Mutating a minibinder against ribosome-recycling factor

The target was ribosome-recycling factor from Candidatus Saccharibacteria: MLLVTPFDPSNITAISSAIRDNQSLGFNPSDDGRVVRVPVPALTEERRHQLVKQVSEKVEEARIAMRNIRQDALKDAKRMKDNKELSEDDLKRVEKEIDGLMSKMQTQIDRGV

The starting design was a 65-residue minibinder: MSLVHRQVAEFLIRVAERPADSPVGRFIRRQFIRAGTEYVARAPLDPETRRRMQERLRRAREAAA

Co-folded model of the target and the binder:
């Protein structure tokens, strides 16, 4: 039996553990106990769908929070520009920087770390 | 994956901790101090992580004052 470390050394220990457990369950066809044919992909697919669903829910929660943060910050920036506490050019820079920060955060979340 | 909320909180705090020497930079810092404070208070974080993150935000607020 060849034990292969199947994945990239990311810092996502929980994902690594889930994959390893699934692989162990489905990958013991000949070695020990014969207990098991190579598992039906459906069982592996169910666990994969469950993981995708959990990640999708947390990513959506984060996306909602990011949208609210962006909206509140831009509202305050526009108020400050109207009160002459920020220049029009400063407002444009704020909008650009906030959008960049939101995009960067989204990218980090999409990587799963 | 269960770490998404921690990732969001950490990102907000790191922006809040950035030094700022311009009106735009100080505005961004204040907004992320506010957002981080609200997020850390409500997110499902373990108590030790929440406490440490709240202390970082308190220090950032004092530095911005």
């Amino acid at each position: 039996m060849l034990l292969v470390t199947p994945f990239d050394p990311s810092n996502i220990t929980a994902i690594s553990s889930a994959i390893r457990d699934n692989q162990s369950l489905g990958f013991n066809p000949s070695d020990d106990g014969r207990v098991v044919r190579v598992p039906v992909p459906a069982l592996t697919e169910e666990r994969r769908h469950q993981l995708v669903k959990q990640v999708s829910e947390k990513v959506e929660e984060a996306r909602i929070a990011m949208r609210n943060i962006r909206q509140d910050a831009l509202k305050d920036a526009k108020r400050m520009k109207d009160n002459k506490e920020l220049s029009e050019d400063d407002l444009k820079r704020v909008e650009k920087e906030i959008d960049g920060l939101m995009s960067k955060m989204q990218t980090q979340i999409d990587r799963g770390v | 994956m269960s770490l998404v909320h921690r990732q969001v909180a950490e990102f907000l705090i790191r922006v809040a901790e950035r030094p700022a020497d311009s009106p735009v930079g100080r505005f961004i810092r204040r907004q992320f101090i506010r957002a981080g404070t609200e997020y850390v208070a409500r997110a499902p974080l373990d108590p030790e992580t929440r406490r440490r993150m709240q202390e970082r935000l308190r220090r950032a607020r004092e530095a911005a004052a």

The site lay mainly along target helices, where nonpolar I69, V94, I98, L101, M105 and I109 were bordered by charged K58, E61, D76 and E97. The binder covered it with its first two helices. All structures and binding outcomes here were computed by a model, and none was measured. Each variant was compared with its parent, the best design up to that point.

The first variant combined H5→Y and V24→F. In helix 1, H5 hydrogen-bonded to target E61, and in helix 2, V24 rested on target D90, R93 and V94. With these mutations, the model suggested, the binder may well bind far less avidly. No reliable pose emerged. A phenyl ring may have been too bulky for valine's place, though the two effects were not separated.

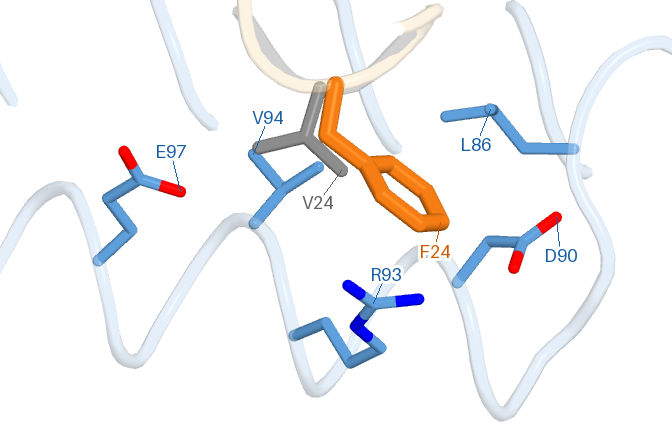
V24→F near target D90, R93 and V94, with the old side chain gray, the new one orange and target residues blue. Dashes in these pictures mark polar contacts in a single prediction; some don't hold up in repeat predictions, and the text doesn't count them.

Next came Q7→M and F32→L. Q7 hydrogen-bonded to the backbone of target V113, and F32 packed against target L101 and M102. As a result of the pair, much predicted affinity was lost. The binder docked differently, with M7 on target A77, M80 and L86 and L32 on target M105 and I109. Losing a polar anchor and a broad ring may have left the original placement poorly defined.

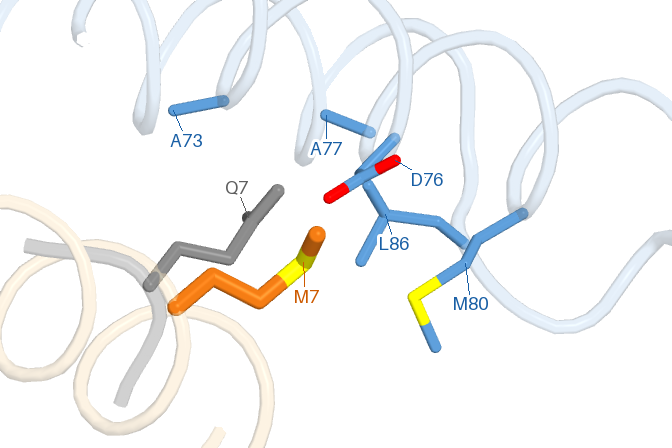
Q7→M with target A77, M80 and L86.

F27→L, I28→S and R34→N all altered helix 2. F27 lay across target D76, A77, M80 and V94, I28 touched target I98, and R34 formed a salt bridge with target D76. In their presence, modelled binding appeared greatly diminished, and the pose was uncertain. Serine offers little to a nonpolar surface and asparagine has no charge, so either could have contributed.

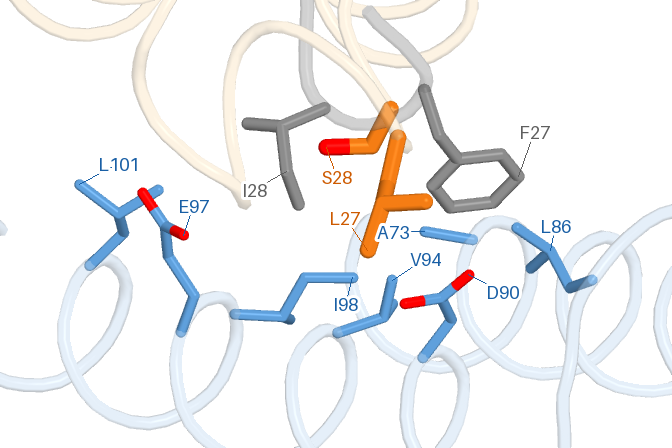
F27→L and I28→S near target A73, V94 and I98.

H5→K and F11→L replaced the partner of target E61 and a ring that spanned target L101, K104, M105 and Q108. If both were made, the model predicted, the binder would bind much worse. It found no convincing placement. Leucine probably covered less of that broad patch, while lysine may have been repelled by nearby target K58.

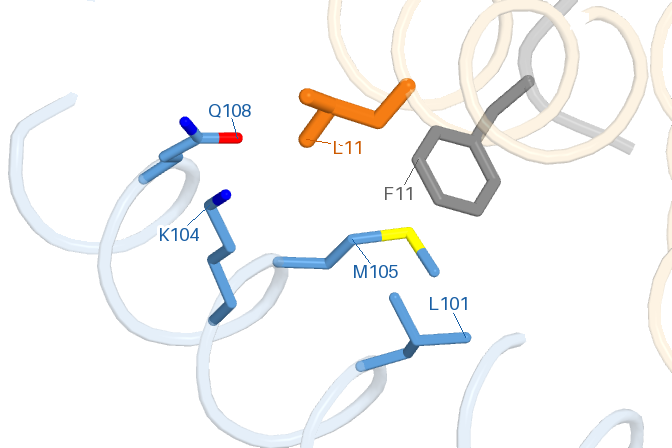
F11→L with target L101, K104, M105 and Q108.

Another variant carried H5→F and R34→H, changing the residues that paired with target E61 and D76. It fell far short of the parent in predicted binding. In a different pose, F5 only grazed target R93 and H34 had no lasting contact. Phenylalanine cannot donate a side-chain hydrogen bond and histidine is mostly neutral, so both acids plausibly lost useful partners.

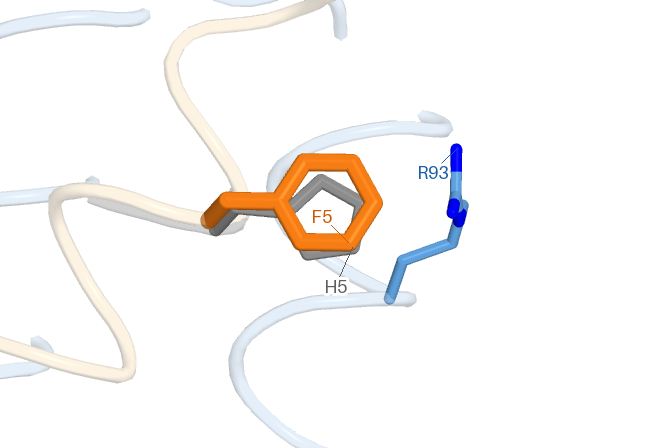
H5→F with target R93.

L12→I changed a residue packed on target I69 and M105, while F27→Y added a hydroxyl to the ring beside target M80 and V94. Predicted affinity went down sharply, and no pose could be trusted. Isoleucine's branch near the backbone, or a partly buried hydroxyl, might have spoiled the fit.

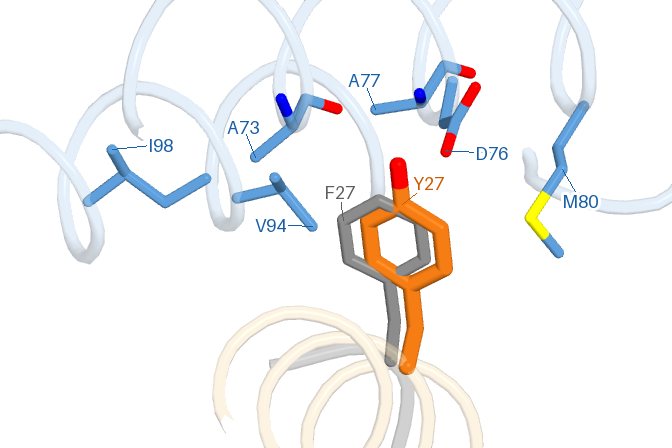
F27→Y near target D76, A77, M80 and V94.

R30→Q and R34→Y removed two arginines from helix 2, the first just brushing target M80 and the second paired with target D76. With these, the binder might well bind far less avidly, according to the prediction. The pose shifted, and neither new residue held a contact. The likely cost was the loss of positive charge opposite D76.

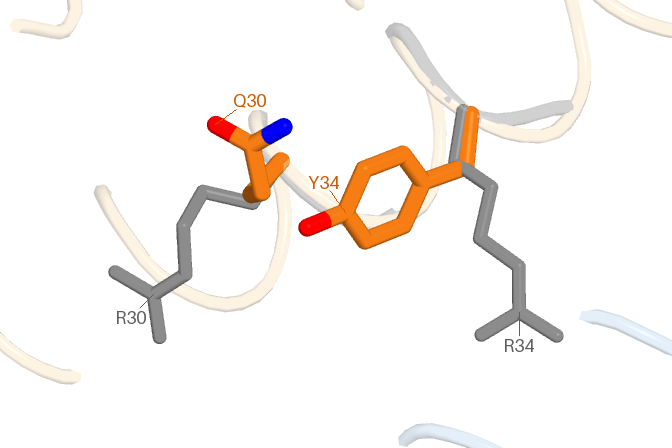
R34→Y and R30→Q, with no target residue near enough to draw.

L12→M, F27→L and E55→R followed. L12 touched target I69 and M105, F27 covered the patch around target M80, and E55, in helix 3, had no steady contact. As a result of these mutations, predicted affinity was gained, and the variant became the parent.

M12 stayed on target I69, L27 kept the ring's partners and added target A73, and R55 remained uninvolved. R30 took over the salt bridge to target D76 from R34. Q31 reached target D72 and F32 reached target I69, while V8 left target M105. The more pliable side chains may have let the helices settle, though no single mutation could be credited. The earlier drop involving F27→L now seemed more likely due to I28→S or R34→N.

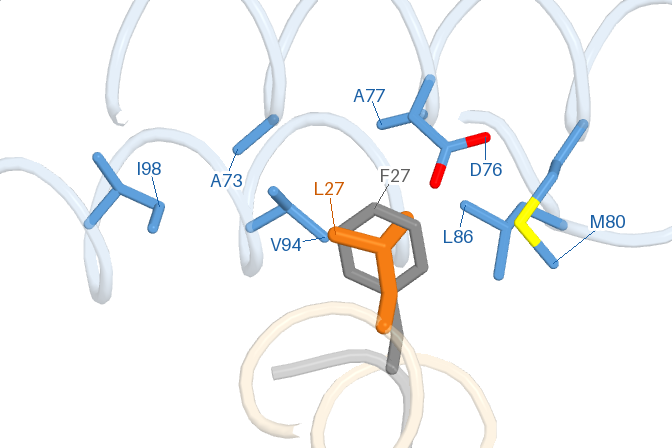
F27→L with target A73, D76, A77, M80 and V94.

On this parent, H5→D and P23→L changed residues touching target K58 and E61, and target L86, respectively. In their presence, computed binding appeared essentially unaffected, so the parent stayed. D5 formed a salt bridge with K58, and L23 still touched L86. However, L27 left target M80 and V94, and the bridge from R30 to target D76 disappeared, so gains and losses may have cancelled.

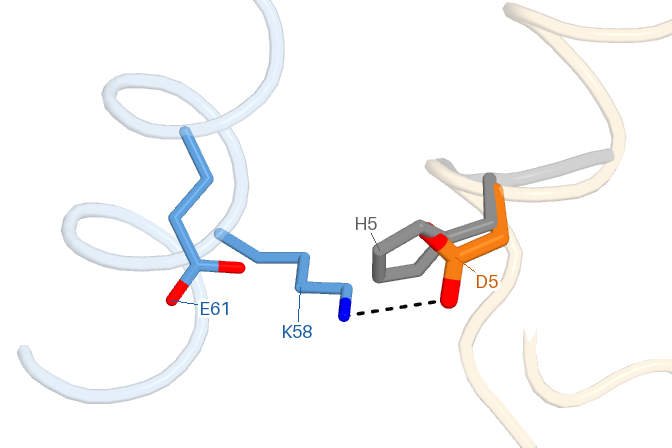
H5→D with target K58 and E61.

L3→H, H5→S and F32→I came next. L3 skimmed target G112, H5 bonded to target E61, and F32 lay among target I69, I98, L101 and M102. With all three made, the binder was expected to bind much worse. H3 hydrogen-bonded to the G112 backbone, but S5 scarcely reached target K58, I32 kept only I69, and R18 lost its salt bridge to target E97. A new peripheral bond apparently could not offset these losses, notably the thinner central packing.

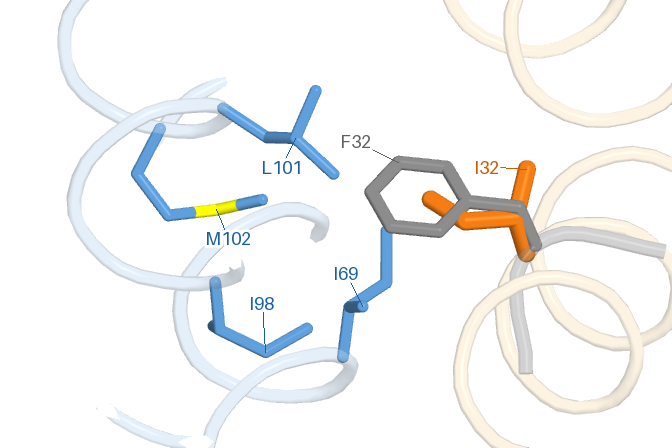
F32→I with target I69, I98, L101 and M102.

A further variant carried V15→A and R18→F. V15 packed on target L101, and R18, in the loop after helix 1, paired with target E97. It underperformed the parent by a wide margin in predicted binding. Neither replacement kept a stable contact, presumably because alanine was too short and phenylalanine had no charge to offer the acid.

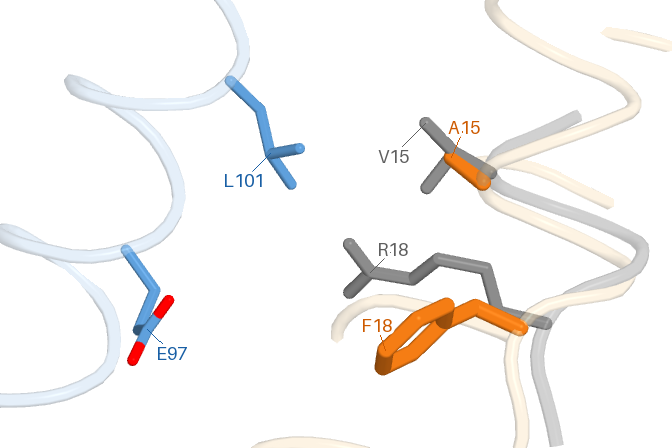
R18→F and V15→A with target E97 and L101.

M1→S, H5→Y and Q31→A were then combined. M1 lay on target L51, Q54 and V55, H5 met target K58 and E61, and Q31 touched target D72 and A73 while hydrogen-bonding to target D76. Predicted affinity stayed about the same, and the parent was retained. S1 made a backbone hydrogen bond to K58, Y5 preserved the bond to E61, and A31 kept only A73. The side chains of M1 and Q31 thus seemed dispensable here, and V24→F became the likelier problem in the first variant.

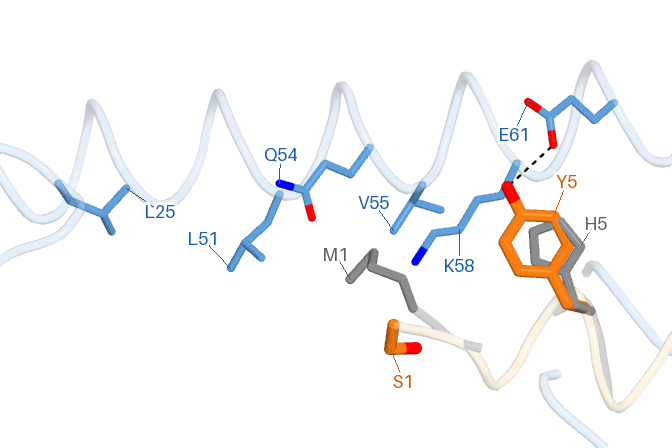
H5→Y and M1→S with target L51, Q54, V55, K58 and E61.

R18→K, P23→T and Y39→R altered residues that met target E97, L86 and A65, respectively. With them, the modelled binder might well bind far less avidly. It moved to another pose, with K18 on target A65 and I69, T23 near target S17, A18 and D21, and R39 paired with E97. The added arginine may have competed for that acid and favored a poorer arrangement.

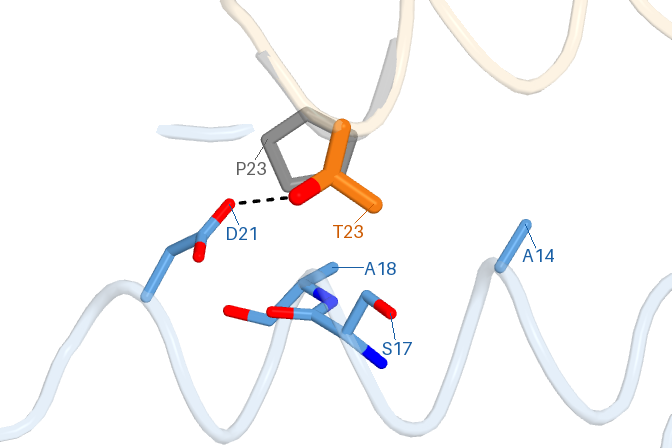
P23→T with target S17, A18 and D21.

V8→T and A35→G changed small residues packed on target I109 and I69, respectively. As a result, affinity was gained in the prediction, and this variant became the parent. T8 now met target A62, and G35 hardly touched I69. V4 picked up I109 and M12 spread onto target A65 and M66, although F32 left target M102. Removing a methyl group at 35 may have allowed closer seating, but threonine's contribution could not be separated from it.

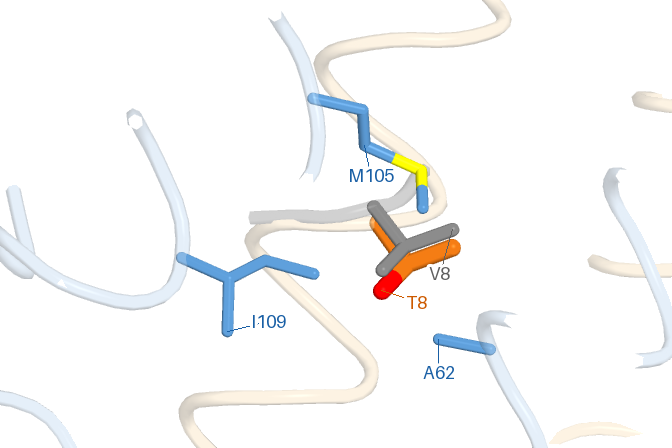
V8→T with target A62, M105 and I109.

H5→Y was next paired with Q7→L. H5 still met target K58 and E61, while Q7 touched only target G112. In their presence, predicted binding appeared little changed, and neither was carried forward. Y5 maintained the hydrogen bond to E61, and L7 packed on G112 and target I109. That extra nonpolar contact at the rim seemed to add little.

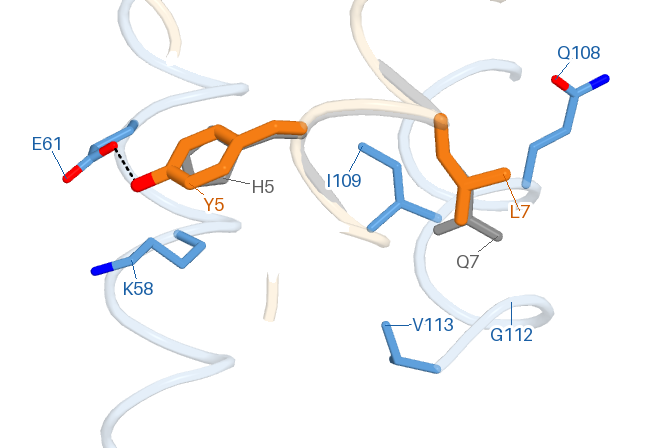
Q7→L and H5→Y with target K58, E61, I109 and G112.

V4→I, M12→E and P23→D followed. V4 sat against target K58, V59 and I109, M12 covered target A65, M66 and I69, and P23 just reached target L86. If these were made, binding was expected to be much worse. The model could not place the binder with confidence. Burying glutamate against a nonpolar patch was the most plausible penalty, though the other mutations may have added to it.

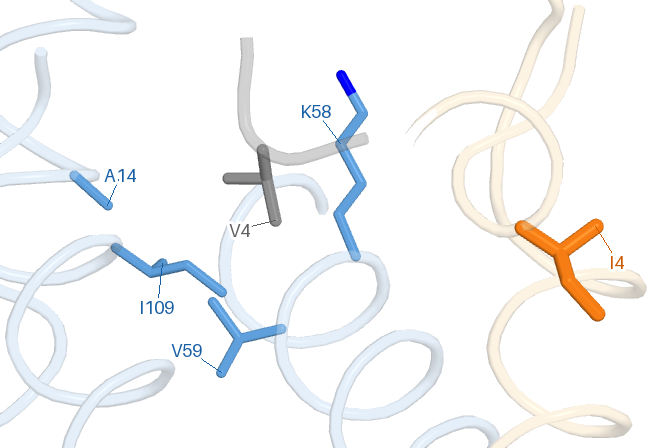
V4→I near target K58, V59 and I109.

Another variant carried V4→M, Q7→H and R18→V, at positions touching target V59, G112 and E97, respectively. It trailed the parent badly in predicted binding and had no dependable pose. Valine could not replace arginine's salt bridge, and methionine may have crowded position 4.

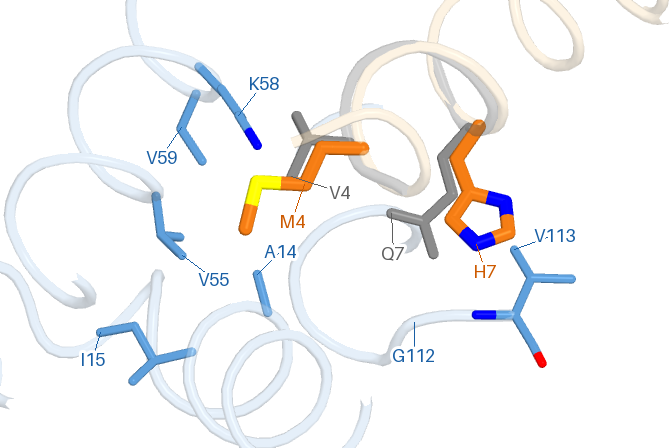
V4→M and Q7→H near target K58, V59, G112 and V113.

The best design overall, which had a confidently predicted interface, carried V8→T, L12→M, F27→L, A35→G and E55→R: MSLVHRQTAEFMIRVAERPADSPVGRLIRRQFIRGGTEYVARAPLDPETRRRMQRRLRRAREAAA

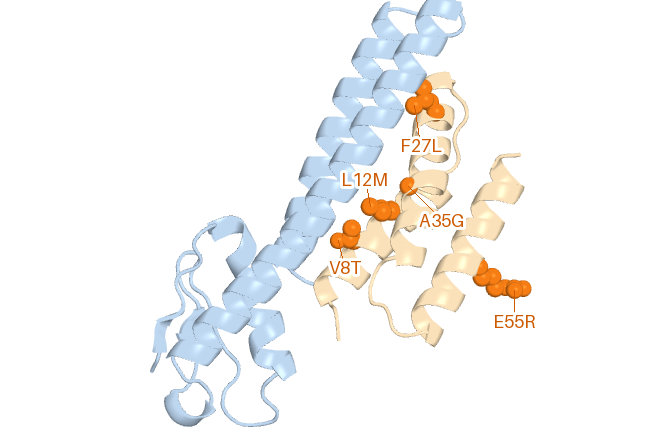
The final complex, with the target pale blue, the binder pale orange and side chains that differ from the start as orange spheres.

Because mutations always came in groups, the lessons for single positions remained inferences. The predictions favored a nonpolar center, with aromatic F11 and F32 around target L101, flexible M12 over target A65, M66 and I69, and aliphatic V15, L27 and I28 alongside. They also favored compact residues at 4, 8, 24 and 35, and arginines facing the target's acids, at 18 for E97 and at 30 or 34 for D76. The rim was more forgiving, accepting histidine, tyrosine or aspartate at 5, leucine at 7 and alanine at 31. They argued against shrinking the central aromatics, putting charge at 12 or a small polar residue at 28, enlarging 4 or 24, and stripping away the arginines that paired with D76 and E97.